Mutating a nanobody against a TusA family sulfurtransferase

The site on this TusA family sulfurtransferase poses a problem of mixed chemistry. A helix bearing small alanine and serine side chains lies beside a strand of valines and glutamates, with lysines and an arginine nearby. A binder must cover the nonpolar parts without stripping water from polar groups that it cannot then pair.

Target sequence: MVRHIVDARGSFCPGPITELIKTYRKAQTGDEIELLATDPAAKSDVAAWAAKSKNEVVEVKDEEGYIKIVIRVLSKGS

Starting nanobody: QVQLVESGGGVVQTGDSLMLSCTVSGHISGDYANGWFRQTPRKQREFVAAITWSDGNTIYGNSVKGRFTVSRDNAKNMVYLRMNSLKPEDTAVYFCAVLLLFGAPSRTPNLYNYWGQGTQVTVSS

The two are predicted to dock like this:
């Protein structure tokens, strides 16, 4: 299991979700992707993407001035 | 404040079916997911099934896939777990839970915001 960190703080929609998806393409099943974001739309965008892509949010934490969202990669081919 | 009450637990034999119900009361703004988890005395809570409230999208734990069905009745604020082909390994306290994440379901118990008190299911050999 590898945890990939995507720091998208300071970027606006669709920046955080775009960077998450780029990292997802490099990740393997079983990996985690930790997204750091300040855009208020990031939580809902990531939740919608995870549901549609059959991947899963496993952590949501409100930090000081930003949020941390962690996704588990469940499906993407070998 | 959201409250969850499970019902329908009991003692059954291997191969039997049982349906659990969960009444969801209180105010929830926006879309959410309902989850079912189960716990035995020696283990962490195991994910069973979840369903998105608005569109009925479902996910299942590997150990119950094909045997259990989660469903909901929006008008009654009820969630159901139909358990078929029960095995002794299914013996546990079953918990209903709610996840406030825009309808996204999850297998991760620590994400869930509200929990019921649980109902015992015992499957004898």
């Amino acid at each position: 299991m590898v945890r990939h960190i995507v720091d998208a703080r300071g970027s606006f929609c669709p920046g955080p979700i775009t960077e998450l998806i780029k990292t997802y393409r490099k990740a393997q099943t079983g990996d985690e992707i930790e997204l750091l974001a300040t855009d208020p739309a990031a939580k809902s965008d990531v939740a919608a993407w995870a549901a549609k892509s059959k991947n899963e949010v496993v952590e949501v934490k409100d930090e000081e001035g930003y949020i941390k969202i962690v996704i588990r990669v469940l499906s993407k081919g070998s | 404040q959201v409250q969850l009450v499970e019902s329908g637990g009991g003692v059954v034999q291997t191969g039997d079916s049982l349906m659990l119900s969960c009444t969801v009361s209180g105010h929830i703004s926006g879309d959410y997911a309902n989850g079912w988890f189960r716990q035995t005395p020696r283990k962490q809570r195991e994910f069973v099934a979840a369903i998105t409230w608005s569109d009925g999208n479902t996910i299942y734990g590997n150990s119950v896939k094909g045997r259990f069905t989660v469903s909901r009745d929006n008008a009654k604020n009820m969630v159901y777990l139909r358990m078929n082909s029960l095995k002794p390994e299914d013996t546990a306290v079953y918990f209903c839970a709610v996840l406030l994440l825009f309808g996204a379901p999850s297998r991760t118990p620590n994400l869930y915001n509200y929990w019921g008190q649980g109902t015992q299911v015992t499957v004898s050999s």

Residues are numbered sequentially along each chain, not by an antibody scheme. Every structure and outcome here is a computed view of the interface, and none comes from a laboratory measurement.

The starting binder works through CDR3, which spans the target's helix (Lys43, Ser44, Ala47) and strand (Glu56 to Val60). Each trial mutates the best design so far, called the template, and is compared with it.

Trial 1. Leu101→Ile changes a CDR3 residue that packs against target Lys43, Ala47 and Val57, bridging helix and strand. Under this mutation, predicted affinity moves sharply downward. No reliable bound structure emerges, so the new contacts are unknown. Isoleucine is just as nonpolar as leucine but branches closer to the backbone, a shape that may fit poorly here.

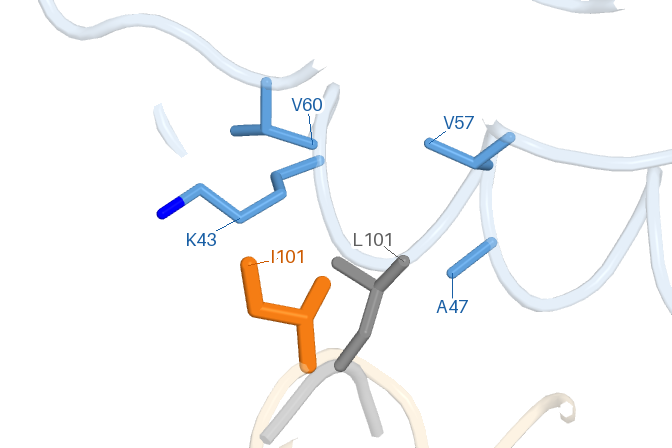
Leu101→Ile overlaid on the template's pose near target Lys43, Ala47, Val57 and Val60, with the old side chain gray, the new one orange and target residues blue. The close-ups each come from a single predicted structure, whose polar contacts are dashed; the discussion ignores those that don't recur across predictions.

Trial 2. Thr108→Ile + Leu111→Tyr alters the CDR3 residues along the strand, where Thr108 touches target Val58 and Leu111 lies across target Val57 to Val60. If this pair is engineered into the binder, the target is expected to find it a much looser partner. The variant has no dependable placement. Tyrosine may be too bulky, or isoleucine too nonpolar beside the strand's backbone, but the effects cannot be separated.

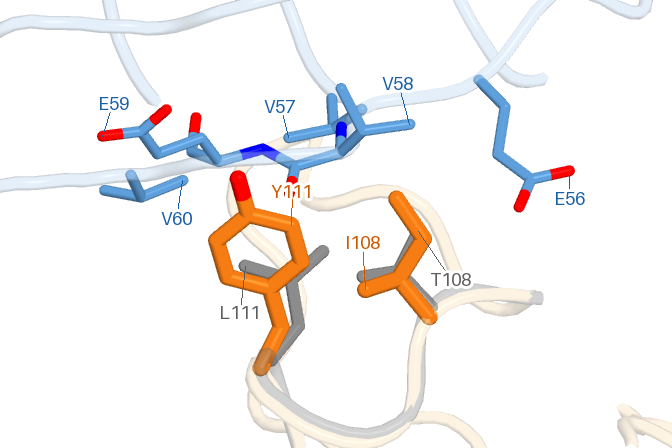
Thr108→Ile + Leu111→Tyr overlaid on the template's pose, with target Glu56 to Val60.

Trial 3. Ala104→His + Leu111→Val replaces a CDR3 alanine resting on target Ala47, along with the leucine on the strand. The variant is predicted to bind far less avidly than the template. Its position on the target is uncertain. A histidine ring could crowd a spot that holds only a methyl group, while valine could fall short of the strand.

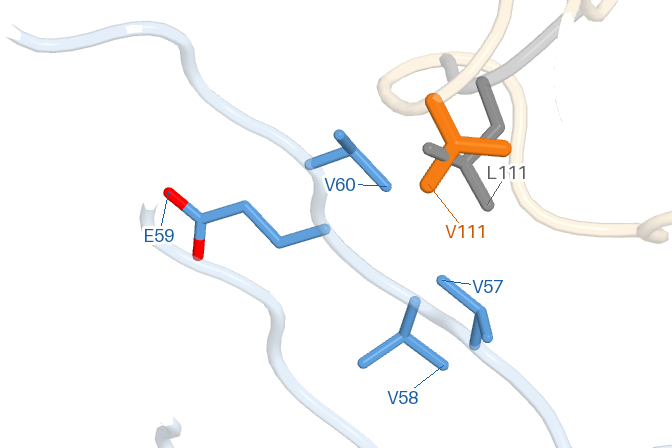
Leu111→Val beside target Val57, Val58, Glu59 and Val60.

Trial 4. Consider Phe102→Thr + Ser106→Gly, both in CDR3. Phe102 covers target Lys43, Ser44 and Ala47, and Ser106 hydrogen-bonds to target Glu56 and the backbone of Val57. The pair greatly worsens predicted binding, and no convincing complex forms. One mutation removes a broad ring from the helix and the other removes a hydroxyl and loosens the loop, so either could be responsible.

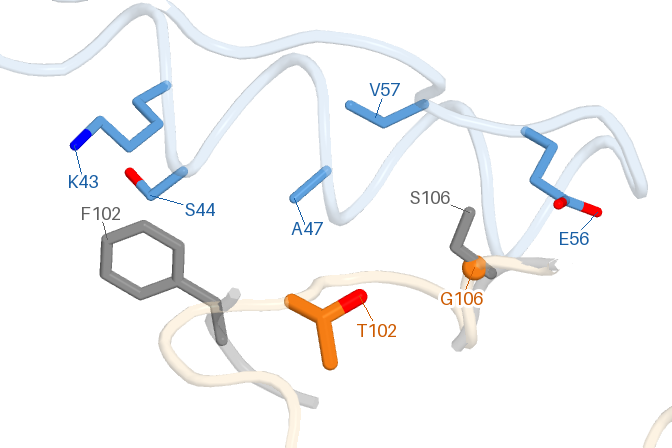
Phe102→Thr + Ser106→Gly overlaid on the template's pose, with target Lys43, Ser44, Ala47, Glu56 and Val57.

Trial 5. Arg107→Ser changes a CDR3 residue that packs on target Glu56, forms a salt bridge with it and hydrogen-bonds to it through the binder's backbone. The computed verdict is a severe impairment, with no well-defined binding mode. Serine could keep the backbone bond, so the likely losses are arginine's charge and reach.

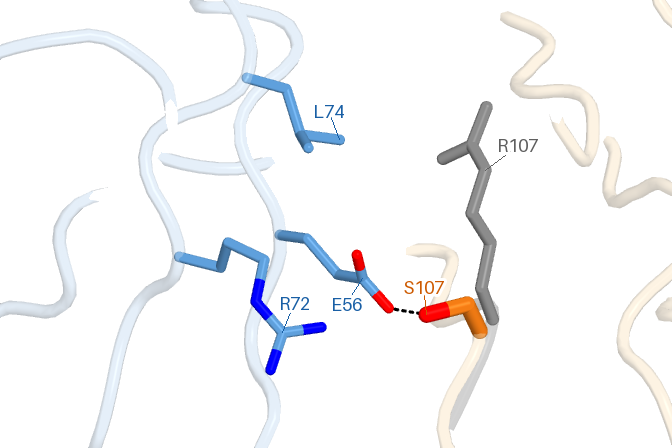
Arg107→Ser near target Glu56, Arg72 and Leu74.

Trial 6. Thr108→Asn exchanges one small polar residue for another where the binder packs on target Val58. Under this mutation, predicted affinity moves upward. Asn108 hydrogen-bonds to the backbone of Val58, probably because its amide reaches farther than threonine's hydroxyl. The rest of the interface shifts too. In CDR2, binder Asp55 gains a salt bridge with target Lys54, and binder Asn57 packs on that lysine. Binder Phe102 trades target Lys43 for Ala48, and binder Ser106 lets go of target Glu56. This variant becomes the template.

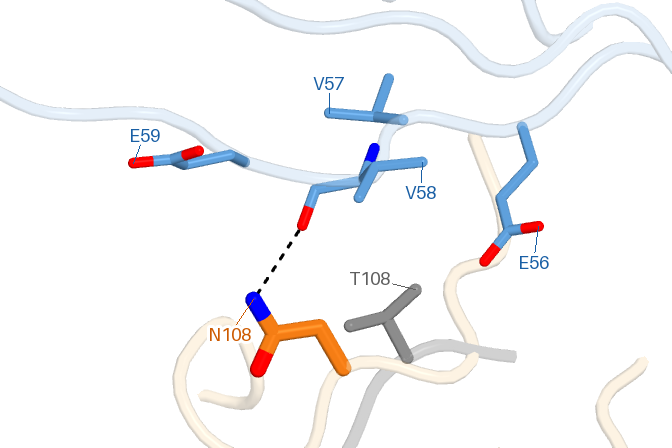
Thr108→Asn beside target Glu56, Val57, Val58 and Glu59.

Trial 7. Ile59→Ser + Arg107→Lys changes a binder CDR2 residue that only grazes target Glu56 and Leu74, and the arginine that pairs with Glu56 while lying near the like charge of target Arg72. With both engineered in, the target is predicted to find the binder a far looser partner. No trustworthy pose results. Lysine keeps the charge but lacks arginine's flat, forked hydrogen-bonding group, which may matter, though the loss of Ile59 could equally be the cause.

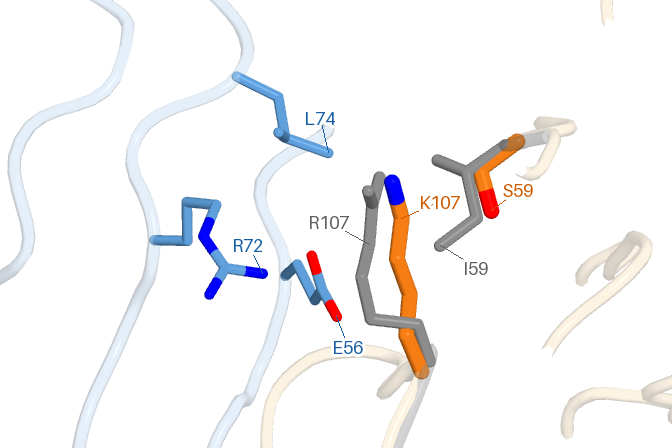
Ile59→Ser + Arg107→Lys overlaid on the template's pose, with target Glu56, Arg72 and Leu74.

Trial 8. Leu101→Met puts an unbranched side chain where leucine meets target Lys43, Ala47 and Val57. The variant is expected to bind much less avidly than the template, and it cannot be placed with confidence. Methionine's flexibility may be costly in this setting, but there are no contacts to confirm that.

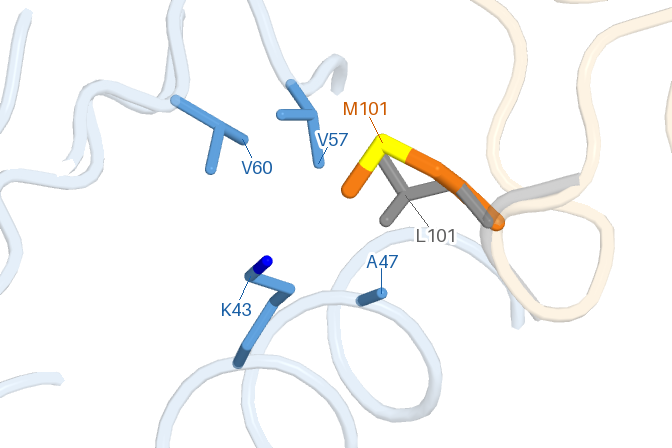
Leu101→Met among target Lys43, Ala47, Val57 and Val60.

Trial 9. Consider Asn57→Phe + Leu101→Met, which makes the same exchange between helix and strand and also replaces the CDR2 asparagine on target Lys54. The pair improves predicted binding. Binder Phe57 packs on target Lys54 and Leu74. Met101 keeps target Ala47 and Val57, leaves Lys43 and reaches Val60, while binder Ala104 gains target Ala51. Only Phe57 distinguishes this variant from that of trial 8, so the ring plausibly supplies a nonpolar anchor that lets methionine settle. Whether methionine adds anything is unknown, since Phe57 is not tried with leucine. Both mutations enter the template.

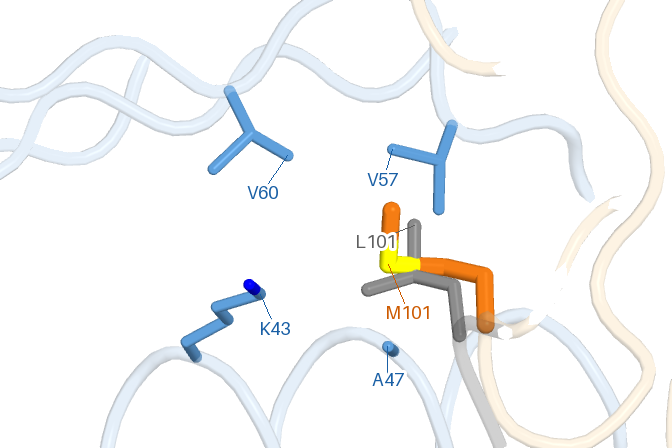
Leu101→Met with target Lys43, Ala47, Val57 and Val60.

Trial 10. Ile59→Glu places a charge at the binder position that lightly brushes target Glu56 and Leu74. The prediction is a heavy impairment, with no settled pose. Repulsion from Glu56 is a reasonable guess, although isoleucine may also support the binder's own loops in a way that target contacts do not reveal.

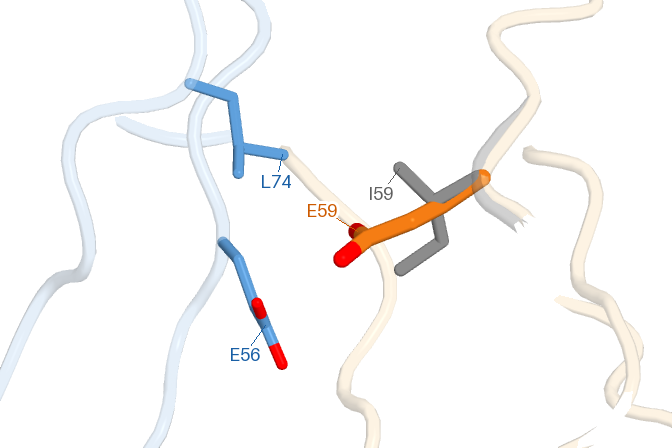
Binder Ile59→Glu overlaid on the template's pose, near target Glu56 and Leu74.

Trial 11. Met101→Ala shortens the side chain that packs on target Ala47, Val57 and Val60. Under this mutation, computed affinity falls steeply. Ala101 makes only glancing contact with target Ala47 and Ala51 and no longer reaches the valines, probably leaving a gap between helix and strand. Length appears necessary here, though trials 1 and 8 suggest that shape and context matter as well.

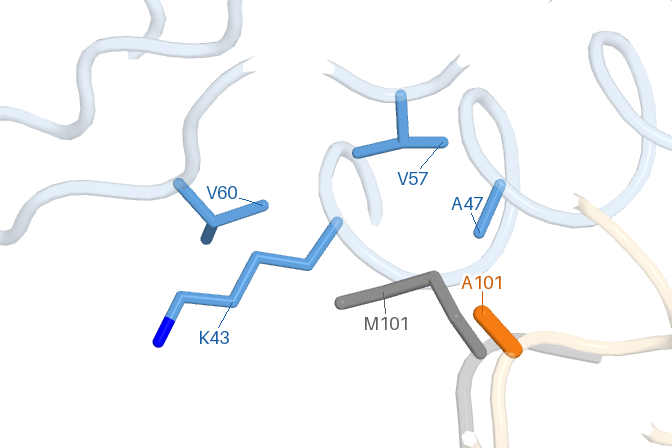
Met101→Ala with target Lys43, Ala47, Val57 and Val60.

Trial 12. Leu111→Phe enlarges a residue that, in the current template, packs only on target Val57. If the ring is engineered in, the target is expected to find the binder a much looser partner. No credible complex is obtained. The variants with tyrosine and valine here also fare poorly, which suggests a close fit to leucine, although each of those carries a second mutation.

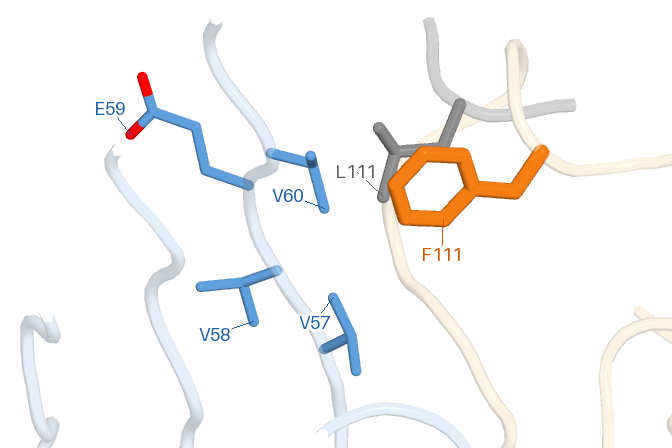
Leu111→Phe beside target Val57, Val58, Glu59 and Val60.

Trial 13. Ile59→Pro + Pro105→Ala changes the CDR2 residue skimming target Glu56 and Leu74, and a CDR3 proline whose backbone hydrogen-bonds to that of target Val57. The variant is predicted to bind far less avidly than the template. Ala105 keeps the backbone bond, Pro59 packs on target Glu56, and Met101 gains target Lys43. However, binder Asp55 loses its salt bridge to target Lys54, and binder Ala104 leaves target Ala51. Proline may distort the strand leaving CDR2, or alanine may slacken CDR3.

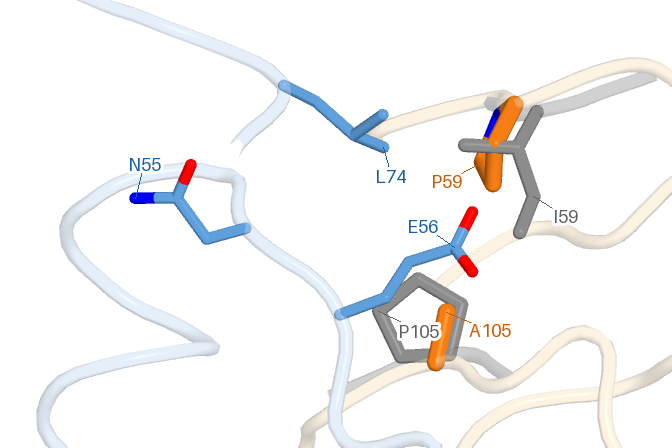
Ile59→Pro + Pro105→Ala near target Asn55, Glu56 and Leu74.

Trial 14. Consider Phe57→Ser + Phe102→Pro, which removes the binder's ring on target Lys54 and Leu74 and its ring on target Ser44, Ala47 and Ala48. The pair drastically worsens predicted binding, leaving the pose unresolved. Lost nonpolar coverage is the likely reason, perhaps compounded by proline's constraint on the loop, but neither mutation can be singled out.

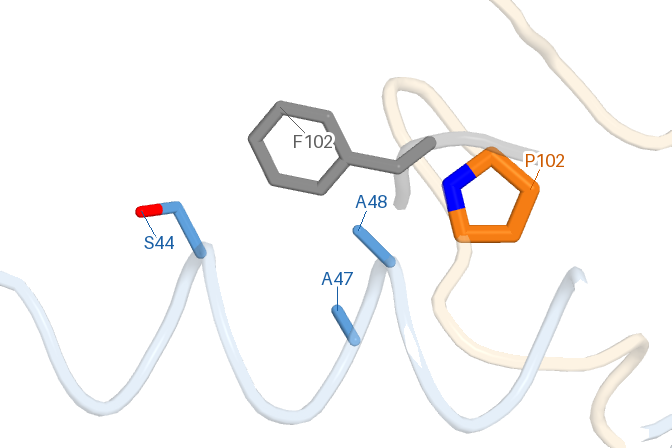
Phe102→Pro overlaid on the template's pose, with target Ser44, Ala47 and Ala48.

Trial 15. Pro105→Leu replaces the proline that meets target Val57 backbone to backbone. The computed verdict is a large improvement. Leu105 preserves that hydrogen bond and adds packing on target Glu56, while binder Phe102 regains target Lys43. Glutamate has a nonpolar stem beneath its charged tip, and leucine probably covers it. Alanine in trial 13 makes no such contact, consistent with a need for reach. This variant becomes the template.

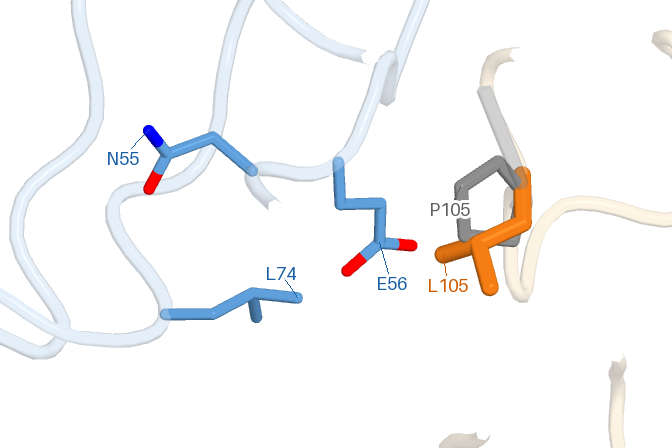
Pro105→Leu near target Asn55, Glu56 and Leu74.

Trial 16. Asn108→Leu substitutes a nonpolar side chain of similar size for the amide bonded to the backbone of target Val58. Under this mutation, predicted affinity drops sharply. Leu108 packs on Val58 but cannot make the hydrogen bond. Binder Met101 and Ala104 also lose target Val57, and binder Phe102 loses target Lys43. The bond seems to hold CDR3 in register, which packing by leucine or the original threonine does less well.

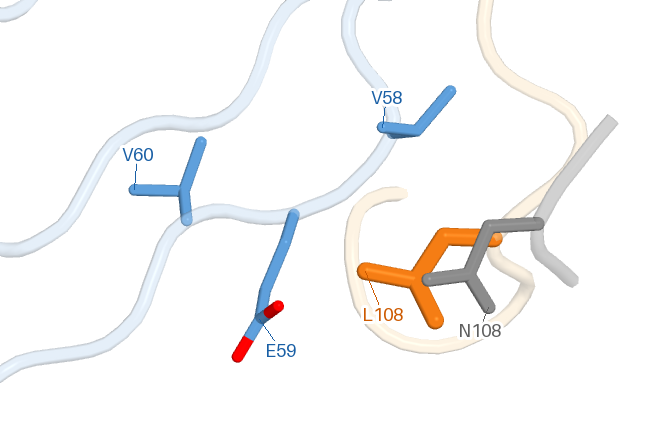
Asn108→Leu beside target Val58, Glu59 and Val60.

The best design is that of trial 15, carrying Asn57→Phe + Leu101→Met + Pro105→Leu + Thr108→Asn. Its interface is modelled with confidence, and it is predicted to bind far better than the starting nanobody.

Final nanobody: QVQLVESGGGVVQTGDSLMLSCTVSGHISGDYANGWFRQTPRKQREFVAAITWSDGFTIYGNSVKGRFTVSRDNAKNMVYLRMNSLKPEDTAVYFCAVLLMFGALSRNPNLYNYWGQGTQVTVSS

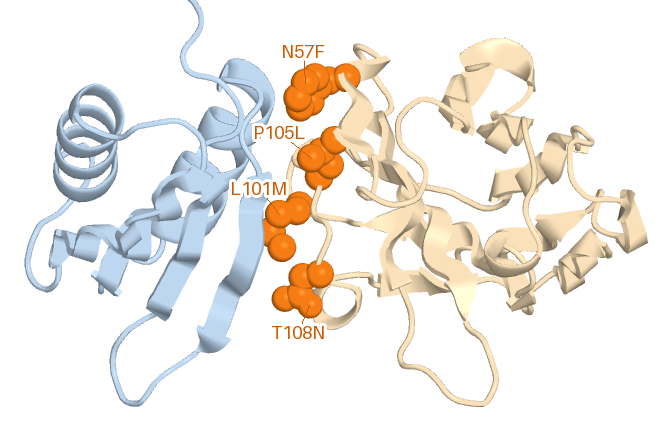
The final complex, with the target pale blue, the binder pale orange and the side chains that differ from the start as orange spheres.

For this target, the predictions favor nonpolar cover across the helix and the neighboring valines. Binder position 101 needs a long nonpolar side chain, with methionine favored only alongside Phe57. Phe102 covers the helix, Ala104 tucks against target Ala51 and Val57, and position 111 is best left as leucine.

Along the strand, they favor a run of CDR3 residues that pair with polar groups. Leu105 and Ser106 bond to the backbone of target Val57, and Asn108 to that of Val58, while target Glu56 takes packing from Leu105 and a salt bridge from Arg107. In CDR2, they favor binder Asp55 opposite target Lys54, and an aromatic ring at binder position 57 over target Lys54 and Leu74.

The predictions argue against shortening or β-branching at binder position 101, a ring at 111, a nonpolar residue at 108, and giving up Arg107. Binder Ile59 is also best kept despite its slight contact, since every variant that replaces it fares much worse. The case for Phe102, Ala104 and Ser106 is less certain, because they are only ever mutated together with another residue.